A nanobody against an unannotated Terrabacteria protein

A loop glutamate stood out on this site, an acidic residue beside a largely hydrophobic surface. The target was an unannotated protein from the Terrabacteria group, possibly a single domain of it, and the binder was a nanobody. All structures and binding outcomes here were computed, and none was measured.

Target sequence: MITVVPVTSNVARVYPFQVLLPANATGLDLDSKAQAEQVRSISVDRLGASIGEVPHALMEELDEALRLHLAL

Starting nanobody: EVQLVESGGGVVQPGGSLRLSCAASGFSIINYNLYWYRQAAGIERELIASISTSGRADYVDSVKGRFTISRDNSENTMYLQMNSLRAEDTGLYYCAALLLTKEFILIYWGQGTLVTVSS

The predicted pose of the binder on its target:
């Protein structure tokens, strides 16, 4: 099973169903957010290199955000 | 075809040990954050251990000191060494692999291997 969650560096608002991805915790160049409410199948033909990490605490937040979205 | 396949589950007595494997095929784990989850019957799944691309590990309190997550990028496999097993550790154990980019998070999920700790 494959899950894909869009990420954006537009962090002006981070809703409860989204997860802030701080640059210093993830290694991304910019603070970003995972948009769990937009979870879907996308093309993975171009996976690219990993540029960040998702520490245990952020993975727990992502799990909860996905759970909230699917419960709705 | 991309797959994560868990193995090493089984029946063990309290105090015993098991080593779980999560073998990846169709992609290299080197760039992926890796995770172990478990799910007991009737309970939501629980993230119990994580290991970063650089090998830094983290655990929930209930398994810390008893479980060890590790990765072997040359064998494309992640492991969970489980010692001092308790009845409460019974459940379906499964792995996940996460790729983080600027544009998306991609997660592959395994199918699970059953661990039963019974006297």
């Amino acid at each position: 099973m494959i899950t894909v969650v869009p990420v954006t560096s537009n962090v002006a608002r981070v809703y409860p169903f989204q997860v802030l991805l701080p640059a210093n915790a993830t290694g991304l160049d910019l603070d970003s957010k995972a948009q769990a409410e937009q979870v879907r199948s996308i093309s993975v033909d171009r996976l690219g290199a990993s540029i960040g990490e998702v520490p245990h605490a952020l993975m727990e937040e992502l799990d909860e955000a996905l759970r909230l979205h699917l419960a709705l | 075809e991309v797959q994560l396949v868990e193995s090493g589950g089984g029946v063990v007595q309290p105090g015993g040990s098991l080593r779980l494997s999560c073998a990846a095929s169709g992609f290299s784990i080197i760039n992926y954050n890796l995770y172990w989850y478990r799910q007991a019957a009737g309970i939501e799944r629980e993230l119990i251990a994580s290991i970063s691309t650089s090998g830094r590990a983290d655990y929930v309190d209930s398994v810390k000191g008893r479980f060890t997550i590790s990765r072997d990028n040359s064998e494309n496999t992640m492991y969970l060494q489980m010692n001092s097993l308790r009845a409460e550790d019974t459940g379906l154990y499964y792995c996940a692999a996460l790729l983080l980019t600027k544009e998306f998070i991609l997660i592959y999920w395994g199918q699970g291997t059953l661990v039963t700790v019974s006297s």

In the starting model, that glutamate, target Glu53, met binder Asn33 from the first binding loop (CDR1) and Ser52, Thr53 and Ser54 from the second (CDR2). Binder residues 103 to 109, mostly in the third loop (CDR3), paired backbone to backbone with the target's N-terminal strand. Binder Tyr35 hydrogen-bonded to the backbone of target Val54, while the nanobody framework met the helical target residues His56, Met59, Asp63 and Arg67.

1. The variant with p.Thr101Ile and p.Ile105Tyr came out behind the starting design in the prediction. Binder Ile105 had paired with the backbone of target Val5 and rested against Val7 and Leu62, whereas binder Thr101 made little contact. Tyrosine may have been too bulky for that aliphatic patch, but the variant could not be placed reliably, so its contacts were unknown.

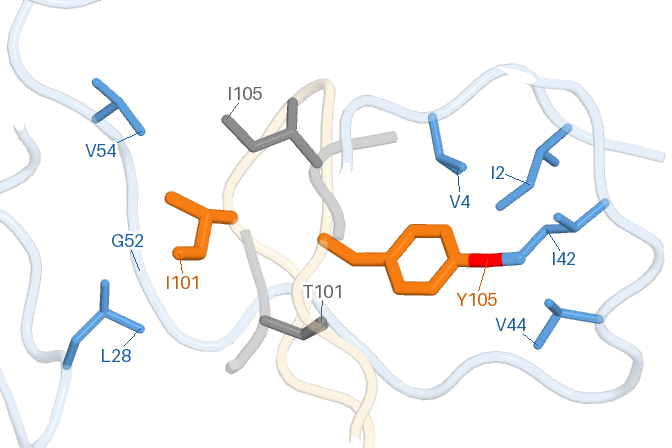
Mutations p.Ile105Tyr and p.Thr101Ile near target Val4, Leu28 and Val54, with old side chains gray, new ones orange and target residues blue. Dashes in these pictures mark polar contacts in a single prediction; some don't hold up in repeat predictions, and the text doesn't count them.

2. Combining p.Tyr35Asn with p.Leu100Met also left the design behind the start. The mutations replaced a ring lying on target Met59 and a leucine touching target Thr26, Leu28, Gly52 and Val54. No trustworthy binding geometry emerged, and either change could have disturbed the hydrophobic fit.

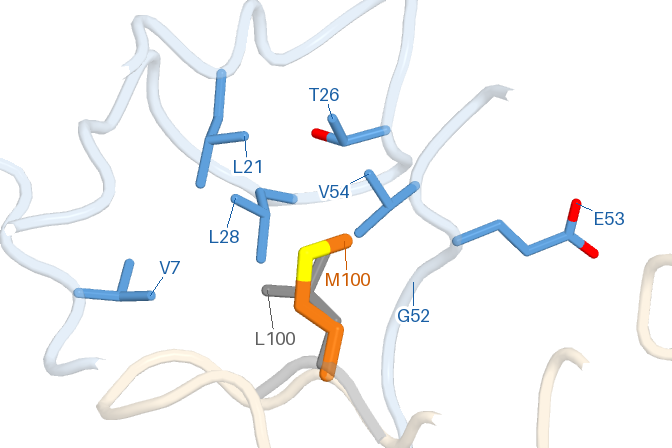
Mutation p.Leu100Met among target Thr26, Leu28, Gly52 and Val54.

3. With p.Thr53Asn and p.Leu98Val, the prediction was about level with the start, which was retained. Binder positions 53 and 54 lost their hydrogen bonds to target Glu53, although binder Leu100 now touched it. The shorter Val98 kept target Met59 but no longer reached Val54. Those losses appeared tolerable.

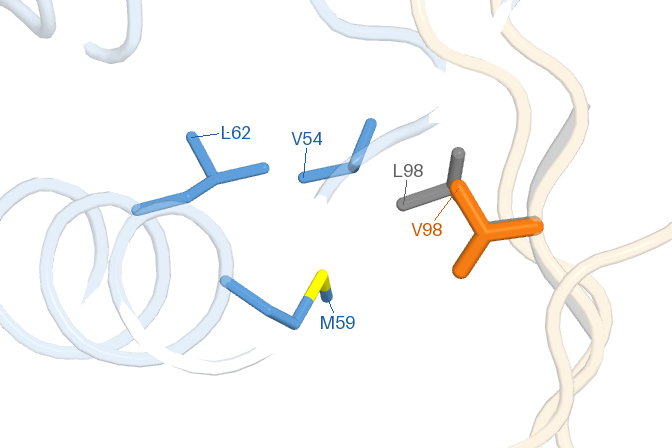
Mutation p.Leu98Val beside target Val54, Met59 and Leu62.

4. The pair p.Leu98Ile and p.Glu103Val made no clear difference and was not kept. Binder Ile98 likewise touched target Met59 without reaching Val54. Position 103 still hydrogen-bonded to target Val7, as might be expected of a bond made between main chains.

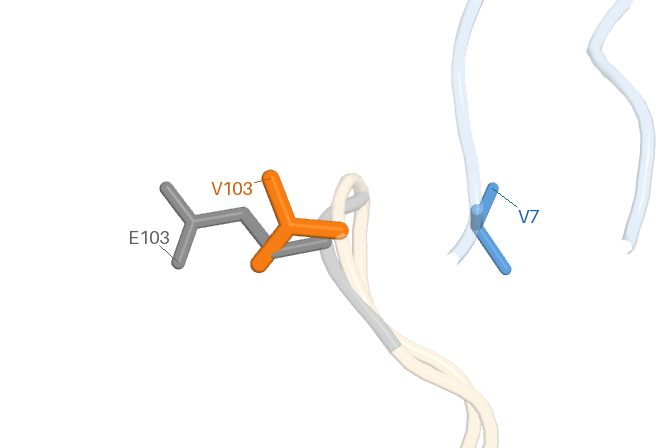
Mutation p.Glu103Val next to target Val7.

5. A variant carrying p.Thr53Val and p.Tyr59Phe came out even with the start and was set aside. Valine lacked the hydroxyl that had bonded to target Glu53, again suggesting that this bond contributed little. Either ring at binder position 59 only grazed target His56.

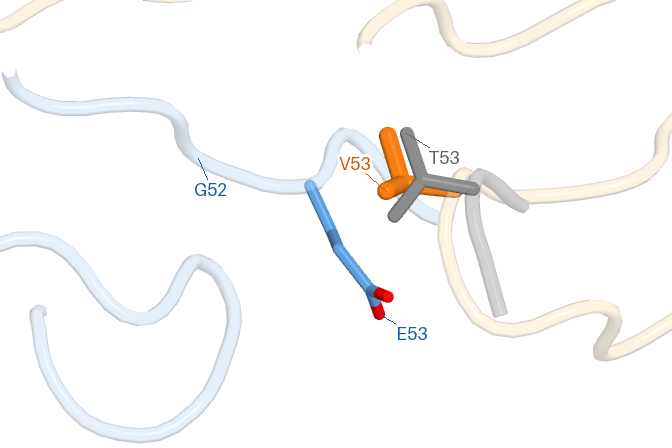
Mutation p.Thr53Val with target Gly52 and Glu53.

6. Introducing p.Asn31Phe and p.Ser52Asn left the prediction essentially unchanged, so the start remained the best design so far. Binder Phe31 found new contact with target Gly48 and Ala49, and binder Asn52 bonded to target Glu53. Hydrogen bonds from binder Asn33, Thr53 and Ser54 disappeared, perhaps cancelling those gains.

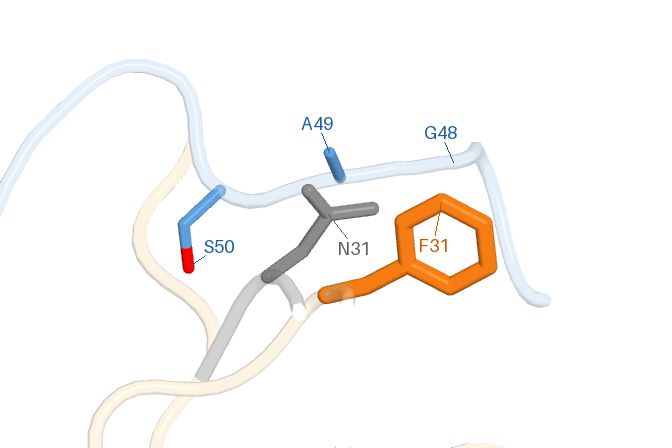
Mutation p.Asn31Phe by target Gly48, Ala49 and Ser50.

7. Together, p.Tyr32Phe and p.Ser52Arg came out neither ahead nor behind, and were dropped. Binder Arg52 lay against target Glu53 and Pro55 without forming a salt bridge, so a nearby opposite charge brought no evident benefit. Binder position 32 lost its faint contact with target Leu47.

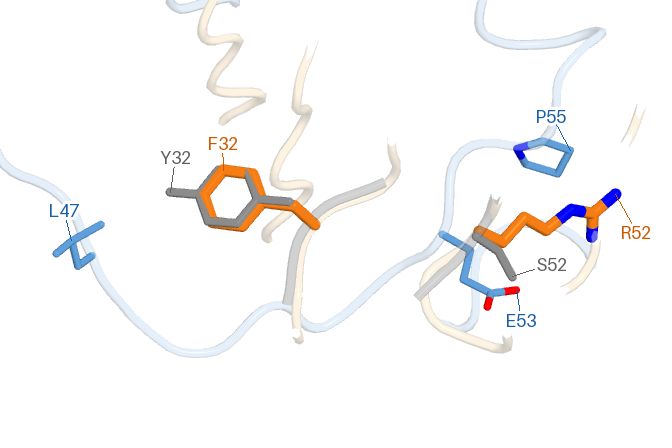
Mutations p.Ser52Arg and p.Tyr32Phe with target Leu47, Glu53 and Pro55.

8. The variant with p.Asn33Met and p.Phe104Tyr came out ahead in the prediction and became the best design so far. Binder Met33 gave up asparagine's hydrogen bond to the target backbone and stretched along Glu53, Val54 and Pro55. Binder Tyr104 kept target Val4 but lost Ile42 and Leu47. A flexible, nonpolar side chain following the target loop seemed the likelier source of the gain, although neither mutation was tested alone.

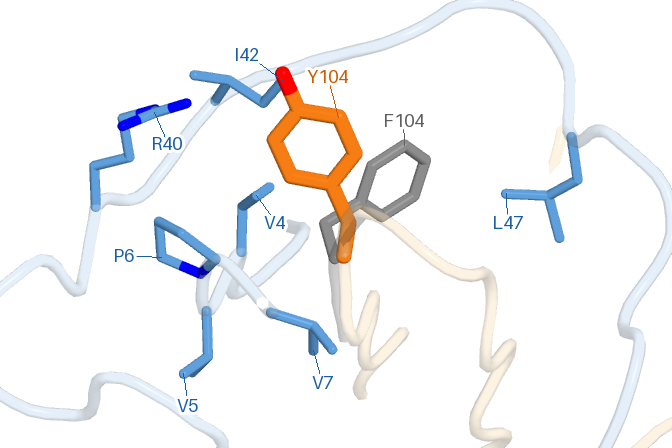
Mutation p.Phe104Tyr near target Val4, Ile42 and Leu47.

9. Applying p.Met33Asp and p.Tyr104Phe put the variant behind the best design so far. The model offered no dependable placement for it. Because Phe104 simply restored the starting residue, suspicion fell on Asp33, which would exchange methionine's packing for a negative charge beside target Glu53.

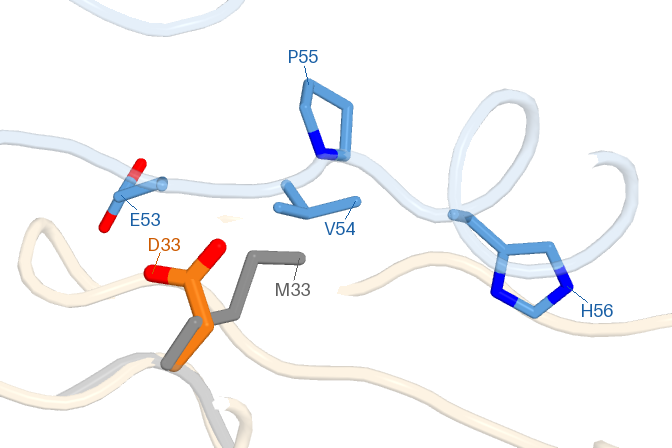
Mutation p.Met33Asp, overlaid on the earlier design's pose, with target Glu53, Val54 and Pro55.

10. Mutations p.Ser50Gln and p.Tyr59Gln came out behind and were discarded. Binder Gln50 still hydrogen-bonded to target His56, now at its backbone, while binder Gln59 made no lasting contact. Binder Asp58 lost target His56, and binder Met33 lost target Pro55. The longer side chain at position 50 may have displaced its neighbours.

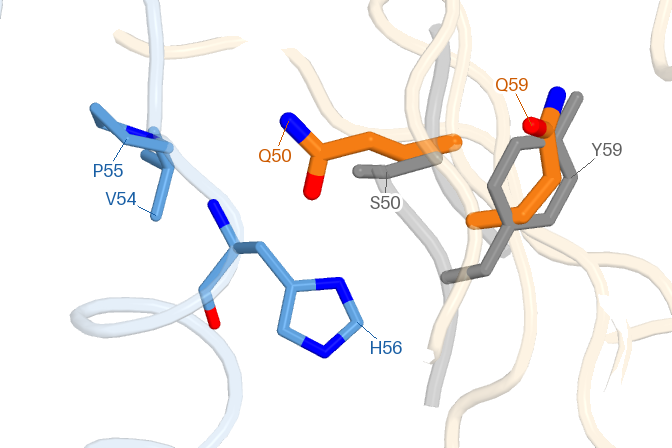
Mutations p.Ser50Gln and p.Tyr59Gln around target Val54, Pro55 and His56.

11. With p.Thr53Arg and p.Tyr108Leu, the design moved ahead in the prediction, and both were carried forward. Binder Arg53 kept the backbone hydrogen bond to target Glu53, formed a salt bridge with it and also lay against Gly52. Binder Leu108 retained target Ile2 but left target Leu47, which binder Leu106 now touched. The charge pairing offered a plausible explanation, though the CDR3 rearrangement could have contributed.

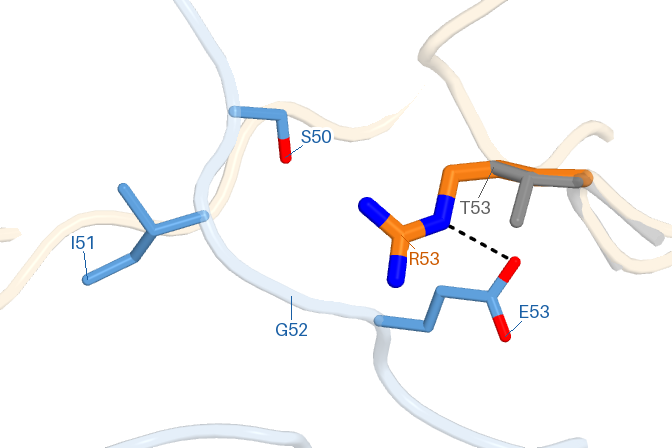
Mutation p.Thr53Arg alongside target Ile51, Gly52 and Glu53.

12. The combination of p.Ser52Asp and p.Glu103Ile finished level with the best design so far and was not adopted. Binder Asp52 brought a like charge close to target Glu53 with no apparent net cost. Binder Ile103 preserved the main-chain bond to target Val7, as valine had.

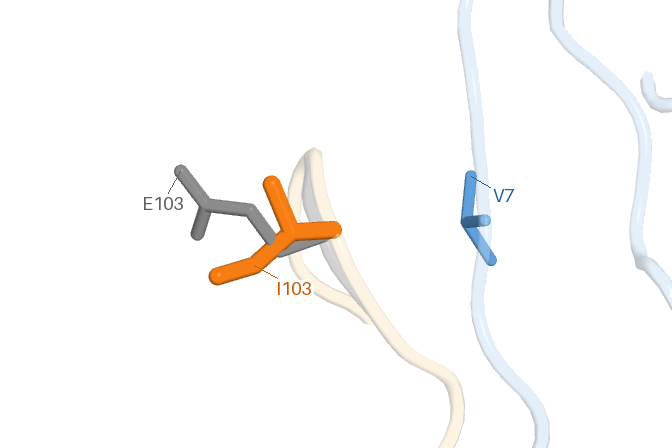
Mutation p.Glu103Ile beside target Val7.

13. Pairing p.Tyr35Met with p.Arg53Lys set the variant behind in the prediction. Binder Met35 still touched target Met59 but could not supply tyrosine's hydrogen bond to the Val54 backbone. Binder Lys53, despite its positive charge, lost the salt bridge to target Glu53 and the contact with Gly52. Either loss might have explained the result.

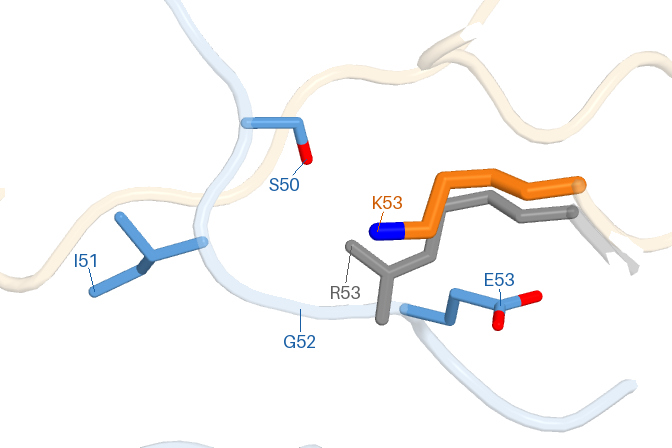
Mutation p.Arg53Lys near target Ile51, Gly52 and Glu53.

14. The variant bearing p.Leu99Tyr and p.Leu100Tyr came out far behind. In the best design so far, these two leucines lay along the target loop from Gly48 to Glu53. The tyrosines added contacts: Tyr99 bonded to the backbone of target Gly48 and Ser50, and Tyr100 extended to target Val7, Leu21, Thr26 and Val54. Elsewhere, however, binder Glu44 approached target Glu64 and binder Arg45 approached target Arg67. The larger rings may have shifted the nanobody into these repulsive pairings, since the local contacts did not explain the setback.

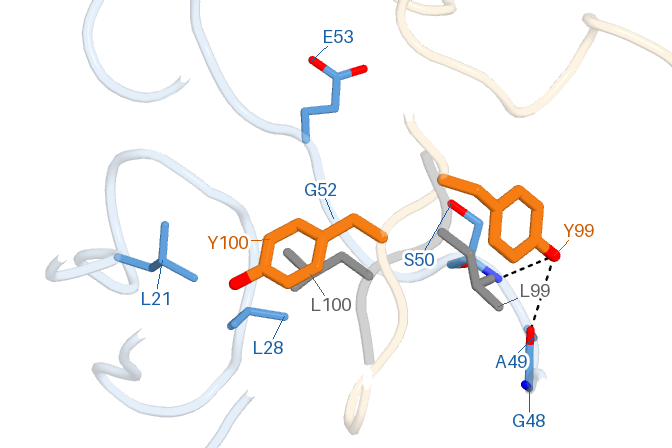
Mutations p.Leu100Tyr and p.Leu99Tyr with target Leu21, Leu28, Gly48 and Ser50.

15. Mutations p.Asn31Asp and p.Leu106Trp came out ahead in the prediction, giving a new best design so far. Binder Leu106 had touched target Ile2 and Leu47, and tryptophan kept both while reaching Val4, Ile42 and Val44. Binder position 31 only brushed target Ser50 before and after. The broad indole covering an aliphatic patch was therefore the probable cause, though it was not isolated.

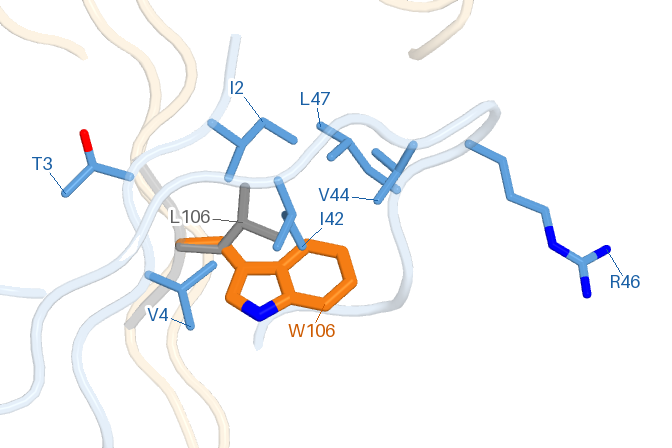
Mutation p.Leu106Trp among target Ile2, Val4, Ile42, Val44 and Leu47.

16. With p.Met33Tyr and p.Arg53Tyr, the design fell far behind. Binder Tyr53 scarcely reached target Glu53, losing both the salt bridge and the backbone hydrogen bond. Binder Tyr33 kept target Glu53 and Pro55 but lost Val54. Rigid rings may have followed this loop less well than the flexible chains they replaced.

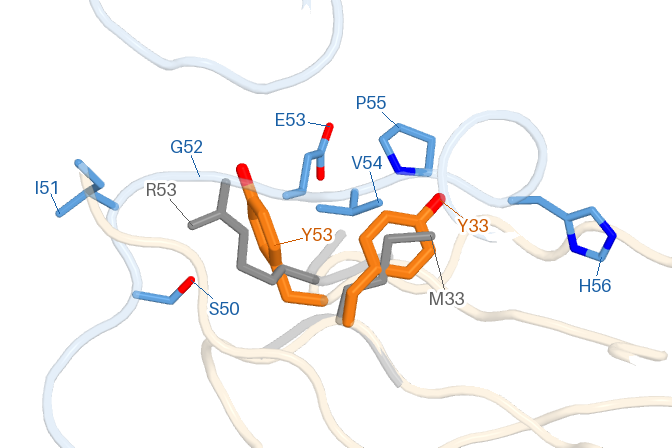
Mutations p.Met33Tyr and p.Arg53Tyr along target Gly52, Glu53, Val54 and Pro55.

17. The prediction placed p.Arg53Ser with p.Leu100Val far behind the best design so far. Binder Ser53 hydrogen-bonded to target Glu53 but could not pair with its charge. Binder Val100 kept leucine's partners, while binder Ile107 lost target Met59. The missing salt bridge was the most visible explanation, although a looser fit of the shorter valine remained possible.

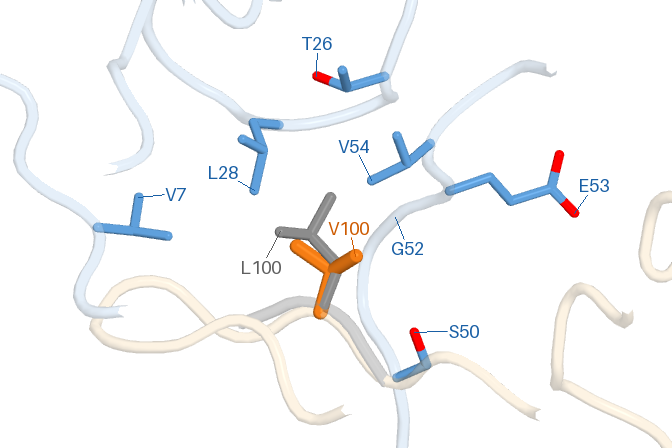
Mutation p.Leu100Val near target Leu28, Gly52 and Glu53.

18. A variant combining p.Tyr35Ala and p.Leu100Ser also came out behind by a wide margin. Binder Ala35 lost the bond to target Val54 and most contact with Met59. Binder Ser100 still bonded to the target loop's backbone but no longer touched Leu28 or Glu53. Shrinking both side chains probably left hydrophobic surface poorly covered.

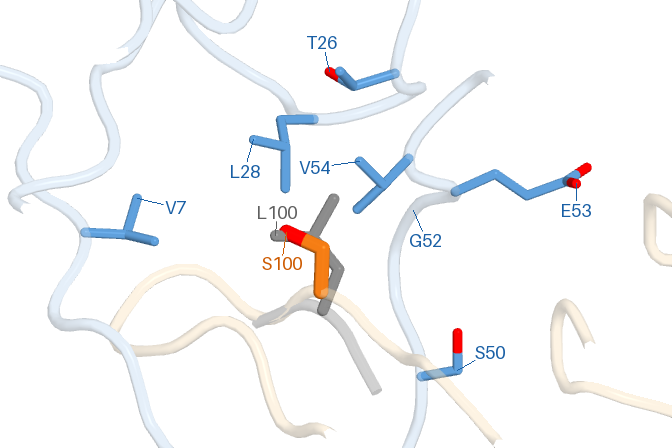
Mutation p.Leu100Ser with target Leu28, Ser50, Gly52 and Glu53.

19. Introducing p.Met33Tyr and p.Ser52His left the variant far behind in the prediction. Binder Tyr33 touched the same target residues as methionine, and binder His52 gained a hydrogen bond to target Glu53. The unchanged binder Arg53, however, lost its backbone hydrogen bond and its packing against target Gly52 and Glu53. The new rings may have crowded it away from the loop.

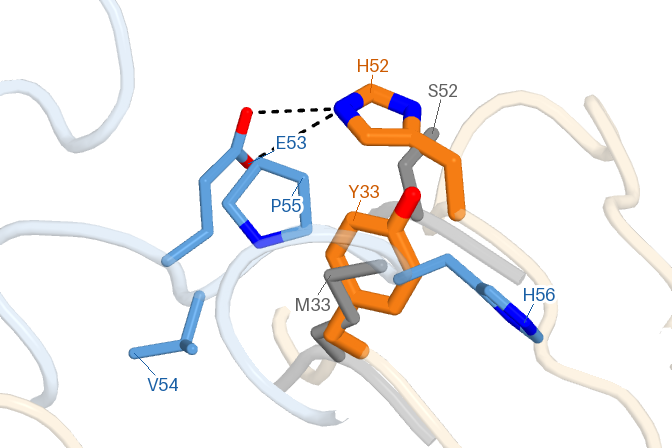
Mutations p.Met33Tyr and p.Ser52His by target Glu53, Val54 and Pro55.

The best design overall was variant 15, which carried p.Asn31Asp, p.Asn33Met, p.Thr53Arg, p.Phe104Tyr, p.Leu106Trp and p.Tyr108Leu. It came out far ahead of the start in the prediction, and its interface was modelled with confidence.

Final nanobody: EVQLVESGGGVVQPGGSLRLSCAASGFSIIDYMLYWYRQAAGIERELIASISRSGRADYVDSVKGRFTISRDNSENTMYLQMNSLRAEDTGLYYCAALLLTKEYIWILWGQGTLVTVSS

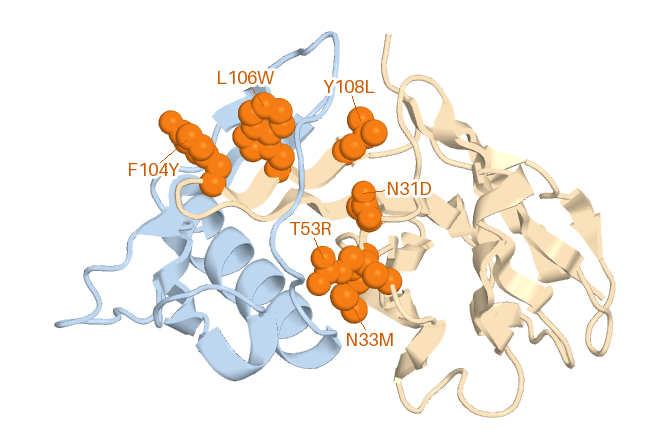
The whole final complex, with the target pale blue, the binder pale orange and side chains that differ from the start as orange spheres.

Around target Glu53, the predictions favored long, flexible binder side chains: arginine at position 53 to pair with the charge, and methionine at 33 to lie along the loop. At the target's N-terminal strand, they favored backbone pairing through binder positions 103, 105, 107 and 109, with tryptophan at 106 covering the adjacent hydrophobic patch. They also favored keeping binder Tyr35, for its packing and hydrogen bond, and Leu100, for its medium-sized aliphatic chain, since every variant that changed either came out behind. Thinner evidence supported keeping binder Ser50 and Ile105. Mutations always came in pairs, so each of these assignments was an inference.

The predictions tolerated branched aliphatic replacements at binder positions 98 and 103, and asparagine, arginine or aspartate at 52. The choices they argued against were aspartate or tyrosine at 33, tyrosines at 99 and 100 together, and any change that cost Arg53 its salt bridge or its close fit against the target loop, even when new contacts appeared nearby.